Substitutions in a nanobody against Asp3

The binder covered a surface made mostly of beta strands, with an exposed strand edge and a neighbouring acidic loop, on the accessory Sec system protein Asp3 from Lachnospiraceae. Every structure and every change in binding described here came from computation, with nothing measured.

Target sequence: MTGEKWTIYWNEYSSDTYLYGSEIWYHGKTDVEFQNMLMPPGTVIKQWHSKTNYQAQRIEPALPMIDGESEYRVTVAIDCQEGEAWMVRLLFFDKYDVEAGSVIIREGVSVFQCPLKTYSYRMQLINGGMTRFHFHSIVIEEIEYEPEVEEETKRRWWKRKSGKKKASGKLDDKKSEKGMNPGKKDCK

Starting nanobody: QVQLVESGGGSVQAGGSLRLSCAASGSISSLGIIGWYRQAPGKQRELVAAIYGDDTLYYADFVKGRFTISRDNAKNTVYLQMNSLKPEDTAVYYCKAEPIRRVGEPSSPDYWGQGTQVTVSS

Backbone model:
């Protein structure tokens, strides 16, 4: 299926990362090892933004803009020990910065519908009981309505892809000094 | 419901190769992630390789280019080609499938195969 697809990496802005008591090893763009023996469940470990005030914050948006009412597939690639858990929370805001909805993702591949009045959103990686994990990526993919479903439903869910002309599908991370930590073993 | 059946395990000498197969009773294109895990005696089960519905591939660090995961949608089968096997690869290998889930709907459980033994002798 050929919907737009965006790959979200850890990036290196420490202001978006829970750093108190944390050790982080950057093995590469697709492999960031995080360890914190003291963080309680519920801690927001990392947060990505779809909108920033670059002039004031010096942070470029890490998340693609998505459309209200459209459906998206989210693929979360995180390695942690069996029995440990993570959650990915999406918080949606309208143009007045009022919460327009939220989504909790607990599985490796999930589908959600973006709330109608969404103007911006944040994506949060939340600790569900991990002390060490490897983060690889989160992929957000637009789902195109397929005609193999019922004929009548196809007409109501017409595709909007031809109206989209966003060139912001590129994956950008602000570079910073890498190689801070030597390699550490991944969680198993 | 999806049932997973592993095959291709066995005994091999170090440096040898094995190809594991995971045959699914339902369409694998409706599954979000299919992965291979292994568990050696006294150790925790660990991810070896995974293939996502969009054909994104993941390999654990210990694989170091020795294993290749692939799938054949026509046969509803996922393969793990294991080359340059070492004694430390000795384990029971499991196939796991994670369904695609719609947020707000009840989650179905992940599906596991029964496992296939791989033994690598020095």
């Amino acid at each position: 299926m050929t919907g737009e697809k965006w790959t979200i990496y850890w990036n290196e802005y420490s202001s978006d990362t829970y750093l108190y008591g944390s050790e982080i090893w950057y093995h590469g763009k697709t492999d960031v090892e995080f360890q914190n023996m003291l963080m309680p469940p519920g801690t927001v470990i990392k947060q990505w933004h779809s909108k920033t005030n670059y002039q004031a914050q010096r942070i470029e948006p890490a998340l693609p803009m998505i459309d209200g009412e459209s459906e998206y597939r989210v693929t979360v690639a995180i390695d942690c020990q069996e029995g440990e858990a993570w959650m990915v929370r999406l918080l949606f805001f309208d143009k007045y910065d009022v919460e327009a909805g939220s989504v909790i993702i607990r599985e490796g591949v999930s589908v959600f519908q973006c709330p109608l009045k969404t103007y911006s959103y944040r994506m949060q990686l939340i600790n569900g009981g991990m002390t060490r994990f490897h983060f690889h990526s989160i992929v957000i993919e637009e789902i195109e309505y397929e005609p193999e479903v019922e004929e009548e439903t196809k007409r109501r869910w017409w595709k909007r892809k031809s109206g989209k002309k966003k060139a912001s599908g590129k994956l950008d991370d602000k570079k910073s000094e890498k190689g801070m930590n030597p390699g550490k073993k991944d969680c198993k | 419901q999806v049932q997973l059946v592993e095959s291709g395990g066995g005994s091999v000498q170090a440096g040898g190769s094995l190809r594991l197969s995971c045959a699914a009773s339902g369409s694998i294109s409706s599954l979000g992630i299919i992965g291979w895990y292994r568990q050696a005696p006294g150790k925790q089960r660990e991810l070896v390789a995974a293939i996502y519905g969009d054909d994104t591939l993941y390999y654990a660090d210990f694989v170091k280019g020795r294993f290749t995961i692939s799938r054949d949608n026509a046969k509803n089968t996922v393969y793990l080609q294991m080359n340059s096997l070492k004694p430390e690869d000795t384990a029971v290998y499991y196939c796991k499938a994670e369904p695609i889930r719609r947020v707000g709907e009840p989650s179905s459980p992940d599906y596991w195969g029964q496992g296939t033994q791989v033994t690598v002798s020095s």

Numbering runs sequentially along each chain, without an antibody numbering scheme. Substituted positions belong to the binder, and the residues they contact belong to the target. Each variant was built on the current lead, initially the starting nanobody, and compared with it.

1. With Y to R at position 58, in CDR2, binding would probably be improved. The tyrosine had rested against target D79 and H136 and hydrogen-bonded to both. The arginine lay against A77 and formed a salt bridge with D79, so charge pairing plausibly helped, although the pose also shifted and binder L31 and I34 reached target W157. This became the current lead.

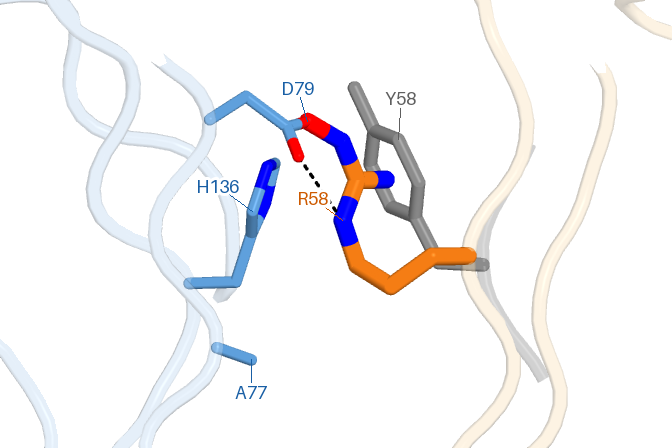
Y to R at position 58 near target A77, D79 and H136, with the old side chain gray, the new one orange and target residues blue. Throughout, dashed lines are the polar contacts of just the one model drawn; the text counts only contacts that most of the models share.

2. After Y to F at position 52 (CDR2) and R to S at position 101 (CDR3), predicted binding was far weaker. Y52 had contacted target T75, A77 and V109, while R101 had a salt bridge to E107 and backbone hydrogen bonds to V109 and V111. The variant gave no reliable pose, so neither the missing hydroxyl nor the missing charge could be singled out.

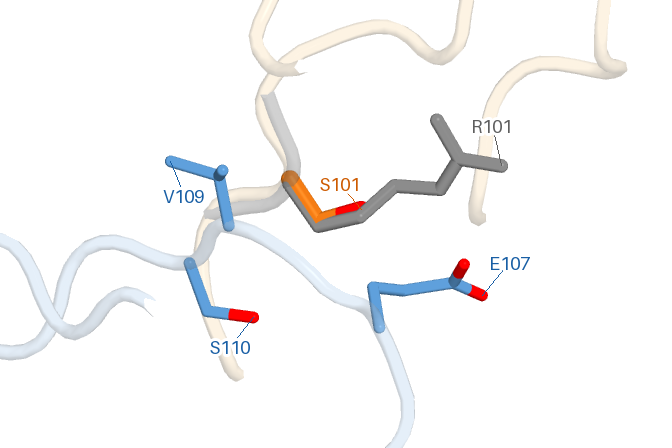
R to S at position 101, with target E107, V109 and S110.

3. Y to F at position 52, R to V at position 58 and R to S at position 101 made a likely far poorer binder than the current lead. This was the previous variant stripped also of the arginine that paired with target D79. Its placement was again uncertain, and since the other two substitutions had already fared badly together, it said little about valine.

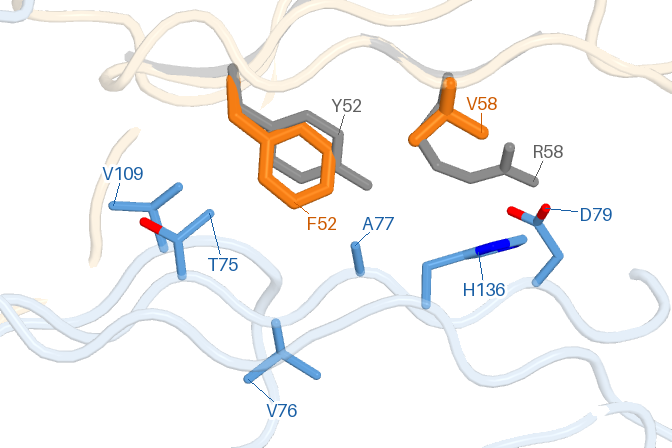
R to V at position 58 and Y to F at position 52, laid onto the earlier pose, with target T75, V76, A77, D79, V109 and H136.

4. With I to V at position 33 (CDR1), T to V at position 56 (CDR2) and R to S at position 101, predicted affinity was gained. V33 kept target G108 but let go of V109, and V56 grazed A77, S137 and V139, where threonine had no steady contact. S101 lost the E107 salt bridge yet kept the backbone hydrogen bonds, which need no particular side chain. In the shifted pose, binder D55 paired with target K5 and the W157 contacts disappeared. All three substitutions were carried forward, with the credit unresolved.

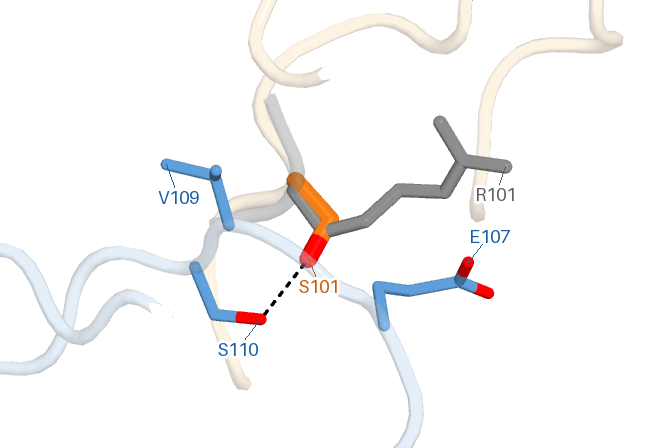
R to S at position 101, beside target E107, V109 and S110.

5. Given G to A at position 32 (CDR1), D to S at position 55 (CDR2) and R to I at position 102 (CDR3), binding would probably be badly compromised. G32 had brushed target V109, and D55 and R102 had formed salt bridges with K5 and E71 respectively. No dependable pose emerged. Losing those charge pairs was a plausible cause, though the added methyl at 32 could also have mattered.

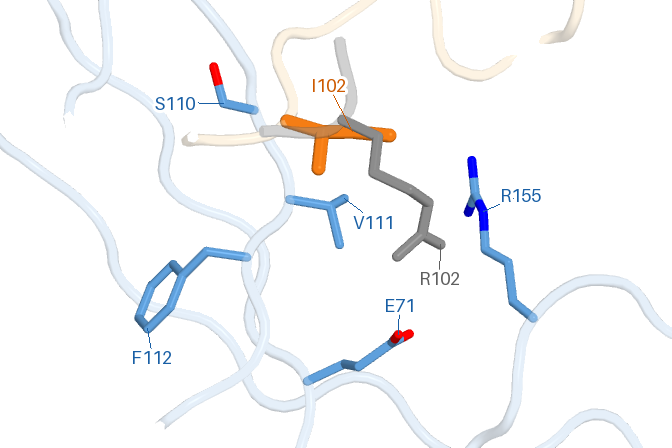
R to I at position 102, laid onto the earlier pose, with target E71, S110, V111, F112 and R155.

6. Predicted binding after D to Y at position 55, I to V at position 100 and S to P at position 107, the last two in CDR3, was about the same. Y55 swapped the salt bridge with target K5 for a hydrogen bond and settled against T75 and V139. V100 kept V109 and added S110, while P107 lost serine's faint contact with E107. The pose moved and binder Y52 left target V76 and A77, so gains and losses may have cancelled. The lead stayed.

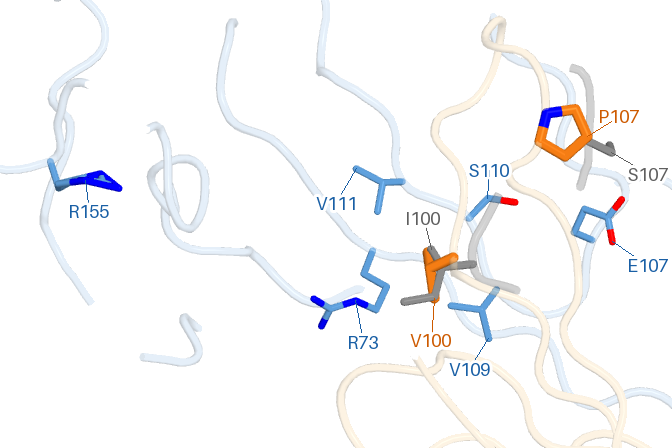
I to V at position 100 and S to P at position 107, with target R73, E107, V109, S110, V111 and R155.

7. D to F at position 54 (CDR2) and S to Y at position 107 gave a likely much poorer binder. F54 removed a like-charge pairing with target E141 and lay against R73 and E141, and Y107 leaned on E107. Those contacts did not explain the loss, though aromatic bulk beside charged groups may have forced a less favorable pose.

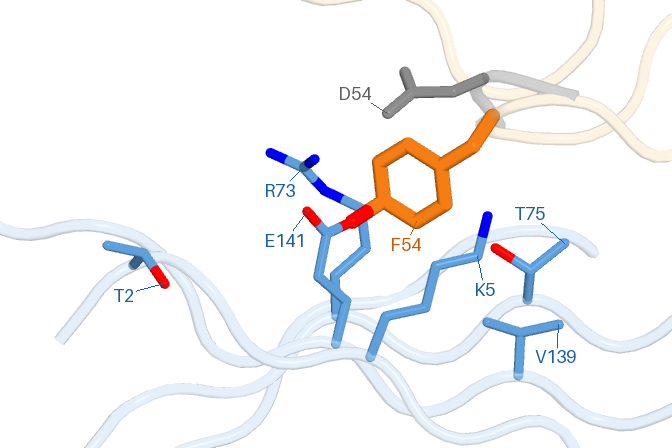
D to F at position 54, with target T2, K5, R73, T75, V139 and E141.

8. As a result of P to G at position 99 and R to E at position 102, both in CDR3, much predicted affinity was lost. P99 had only skimmed target V109, but glycine could have loosened the loop. Glutamate at 102 put a negative charge where arginine had paired with E71. The complex could not be placed with confidence, so both explanations remained inferences.

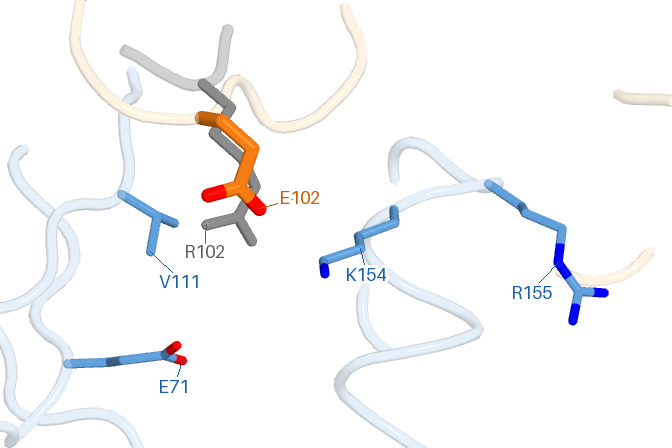
R to E at position 102, with target E71, V111, K154 and R155.

9. With D to T at position 54, V to Q at position 56 and I to L at position 100, binding would probably be compromised. T54 hydrogen-bonded to target R73 and E141, Q56 bonded to S137 and met T75 and V139, and L100 added R73 and V111 to its V109 contact. However, the pose shifted, taking binder V33 off target G108 and binder Y52 off V76 and A77. Those losses may have outweighed the new contacts.

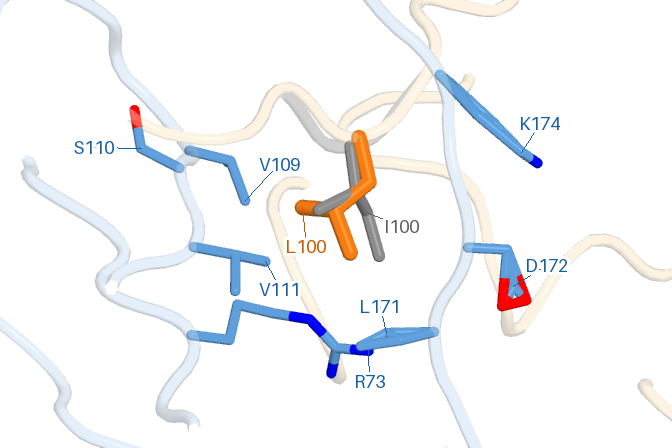
I to L at position 100, with the old binder laid onto the new pose, near target R73, V109, S110 and V111.

10. Binding after R to G at position 58 and S to F at position 107 was predicted to be far weaker, and no trustworthy pose was found. In the lead, R58 lay across target D79 and H136, with a salt bridge to the former and a hydrogen bond to the latter. Glycine left nothing to cover that patch, and phenylalanine added bulk near E107; either could have been responsible.

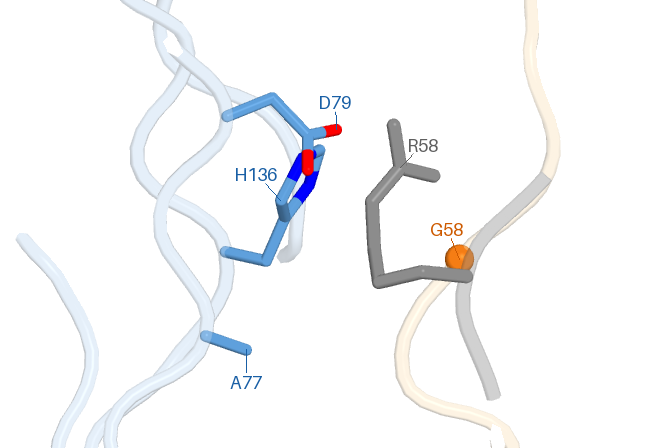
R to G at position 58, laid onto the earlier pose, with target A77, D79 and H136.

11. G to P at position 53 (CDR2) and S to R at position 107 yielded a likely poorer binder. P53 pressed on target V109, where glycine had only grazed T75 and V109, and R107 gained a salt bridge with E107. Meanwhile binder Y52 lost target V76, and binder D55 lost its pairing with K5. Proline's restricted backbone may have displaced these neighbours.

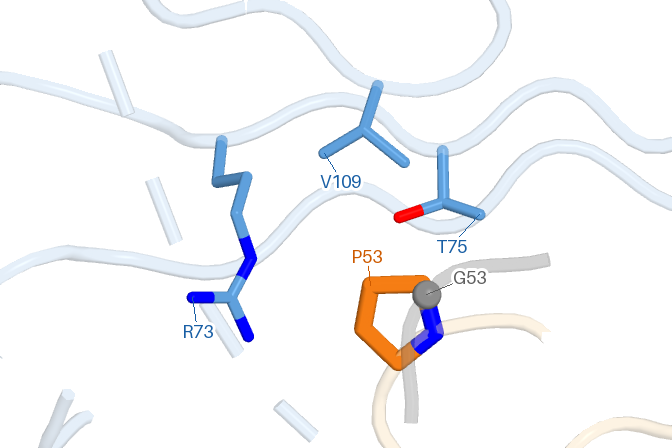
G to P at position 53, with target R73, T75 and V109.

12. With R to I at position 58, S to R at position 101 and S to P at position 107, a great deal of predicted affinity was gained. I58 gave up arginine's polar bonds and rested on target H136 alone. R101 kept serine's contacts, including the backbone pairing, and P107 still only brushed E107. The contacts did not account for so large a gain; a stiffer CDR3 or a better fit in the shifted pose might have. This became the current lead.

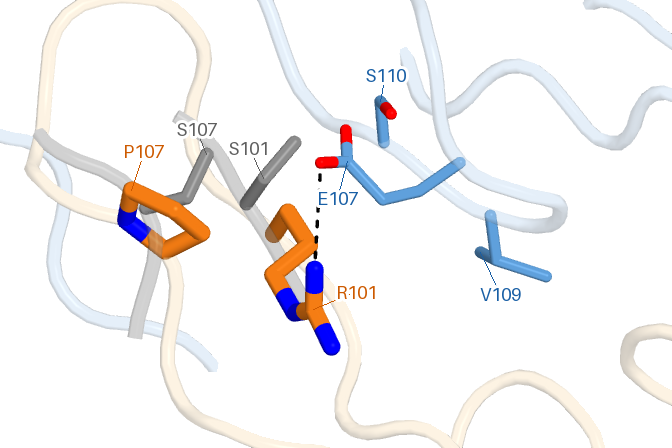
S to R at position 101 and S to P at position 107, with target E107, V109 and S110.

13. Under Y to F at position 52, R to S at position 101 and P to S at position 107, binding would probably be about unchanged. F52 kept target V76, A77 and G108 and added T75. S101 retained the backbone pairing and hydrogen-bonded to S110, while S107 bonded to E107. The lead stayed, but the substitutions that had fared so badly in variant 2 were tolerated here, suggesting that their effect depended on the surrounding residues.

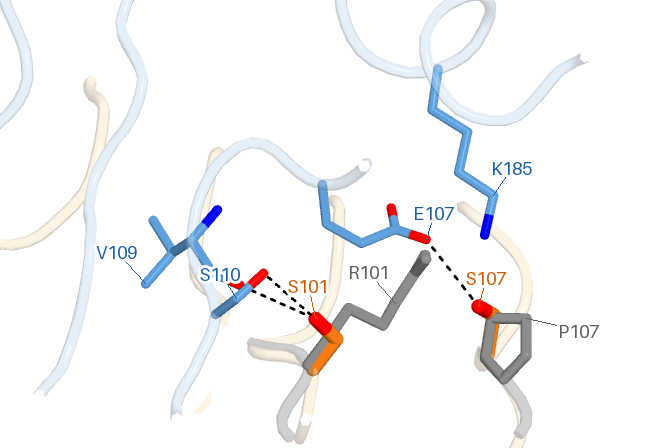
R to S at position 101 and P to S at position 107, with target E107, V109, S110 and K185.

14. After Y to F at position 52 and I to V at position 58, predicted binding was stronger. F52 held the same target residues as tyrosine, V76, A77 and G108, so the hydroxyl appeared dispensable here. V58 touched D79 as well as H136. The pose adjusted, bringing binder framework L47 against target D79 and binder D61 into a hydrogen bond with H134, though also near the like charge of E33. The smaller side chains may have allowed closer seating, and both were carried forward.

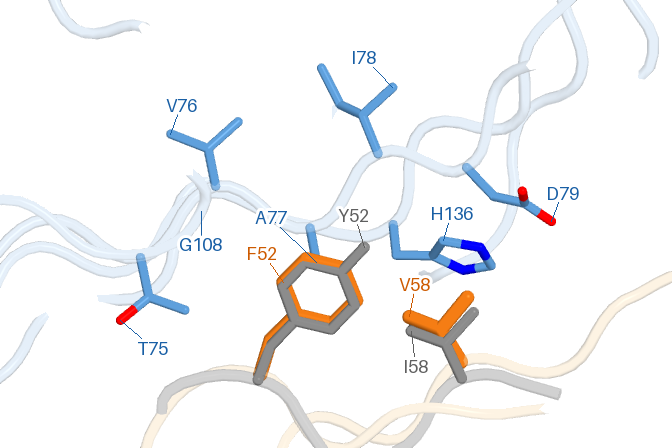
Y to F at position 52 and I to V at position 58, with target T75, V76, A77, I78, D79, G108 and H136.

15. D to S at position 54, V to T at position 56 and L to I at position 57, all in CDR2, made a likely far poorer binder. In this lead D54 formed a salt bridge with target K5, whereas serine found no steady partner. T56 skimmed A77, S137 and V139 as valine had, and neither residue at 57 made a lasting contact. The lost salt bridge was the most visible candidate, though it was not tested alone.

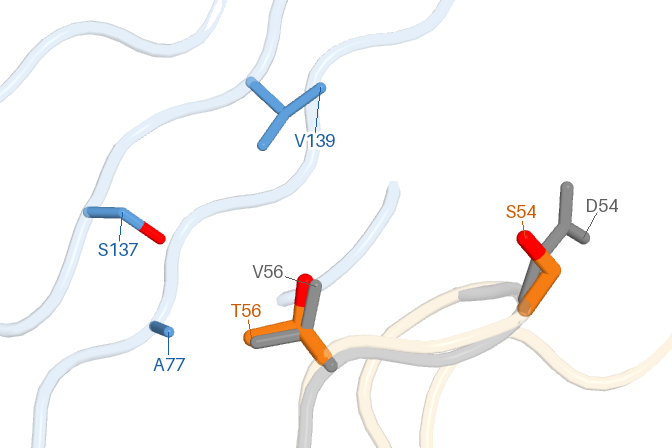
D to S at position 54 and V to T at position 56, with the old binder laid onto the new pose, near target A77, S137 and V139.

16. As a result of V to P at position 58, R to K at position 101 and P to Y at position 107, predicted affinity fell sharply. The pose was too uncertain to read new contacts. Proline could have distorted the backbone facing target D79 and H136, and tyrosine replaced a compact residue beside E107 with a large ring. Lysine preserved the charge at 101, making it a less obvious suspect.

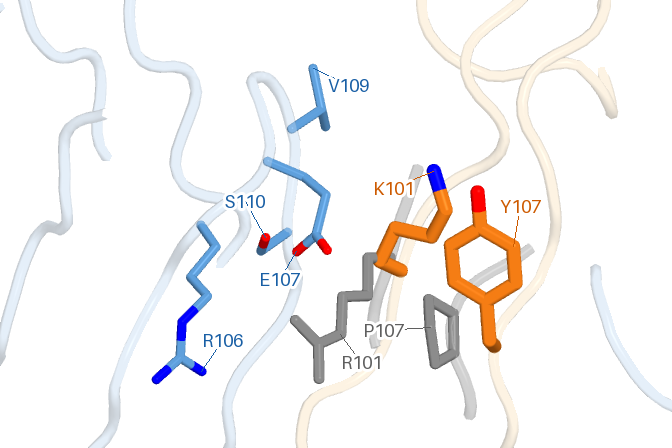
R to K at position 101 and P to Y at position 107, with target R106, E107, V109 and S110.

The best design overall was variant 14, which had a confidently modelled interface and was predicted to bind far better than the start. It carried I to V at position 33, Y to F at position 52, T to V at position 56, Y to V at position 58 and S to P at position 107.

Final nanobody: QVQLVESGGGSVQAGGSLRLSCAASGSISSLGVIGWYRQAPGKQRELVAAIFGDDVLVYADFVKGRFTISRDNAKNTVYLQMNSLKPEDTAVYYCKAEPIRRVGEPPSPDYWGQGTQVTVSS

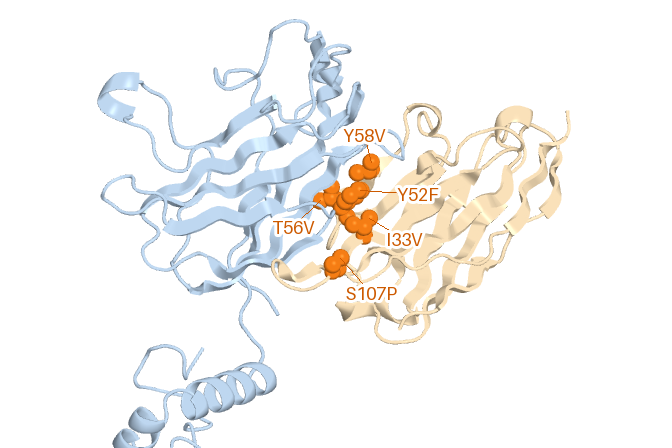
The whole final complex, with the target pale blue, the binder pale orange and side chains that differ from the start as orange spheres.

For this target, the predictions favored a CDR3 paired along the strand edge, with the backbones of binder residues 101 and 103 hydrogen-bonded to target V109 and V111. Arginine or serine could serve at 101. Hydrophobic side chains flanked this pairing: binder I100 on target V109, and binder V103 on target V103 and F112. The preferred designs also had an aromatic at 52 over target V76 and A77, valine at 33 by G108, and valine or isoleucine at 58 over H136, although arginine there had outperformed tyrosine.

The predictions also favored keeping binder R102 opposite target E71 and an aspartate at 54 or 55 near target K5; every variant that replaced D54 did worse, despite that residue's closeness to E141. Large side chains at 107, glycine or proline at 58, and proline at 53 appeared only in poorer variants. They are best avoided provisionally, since each came with other substitutions.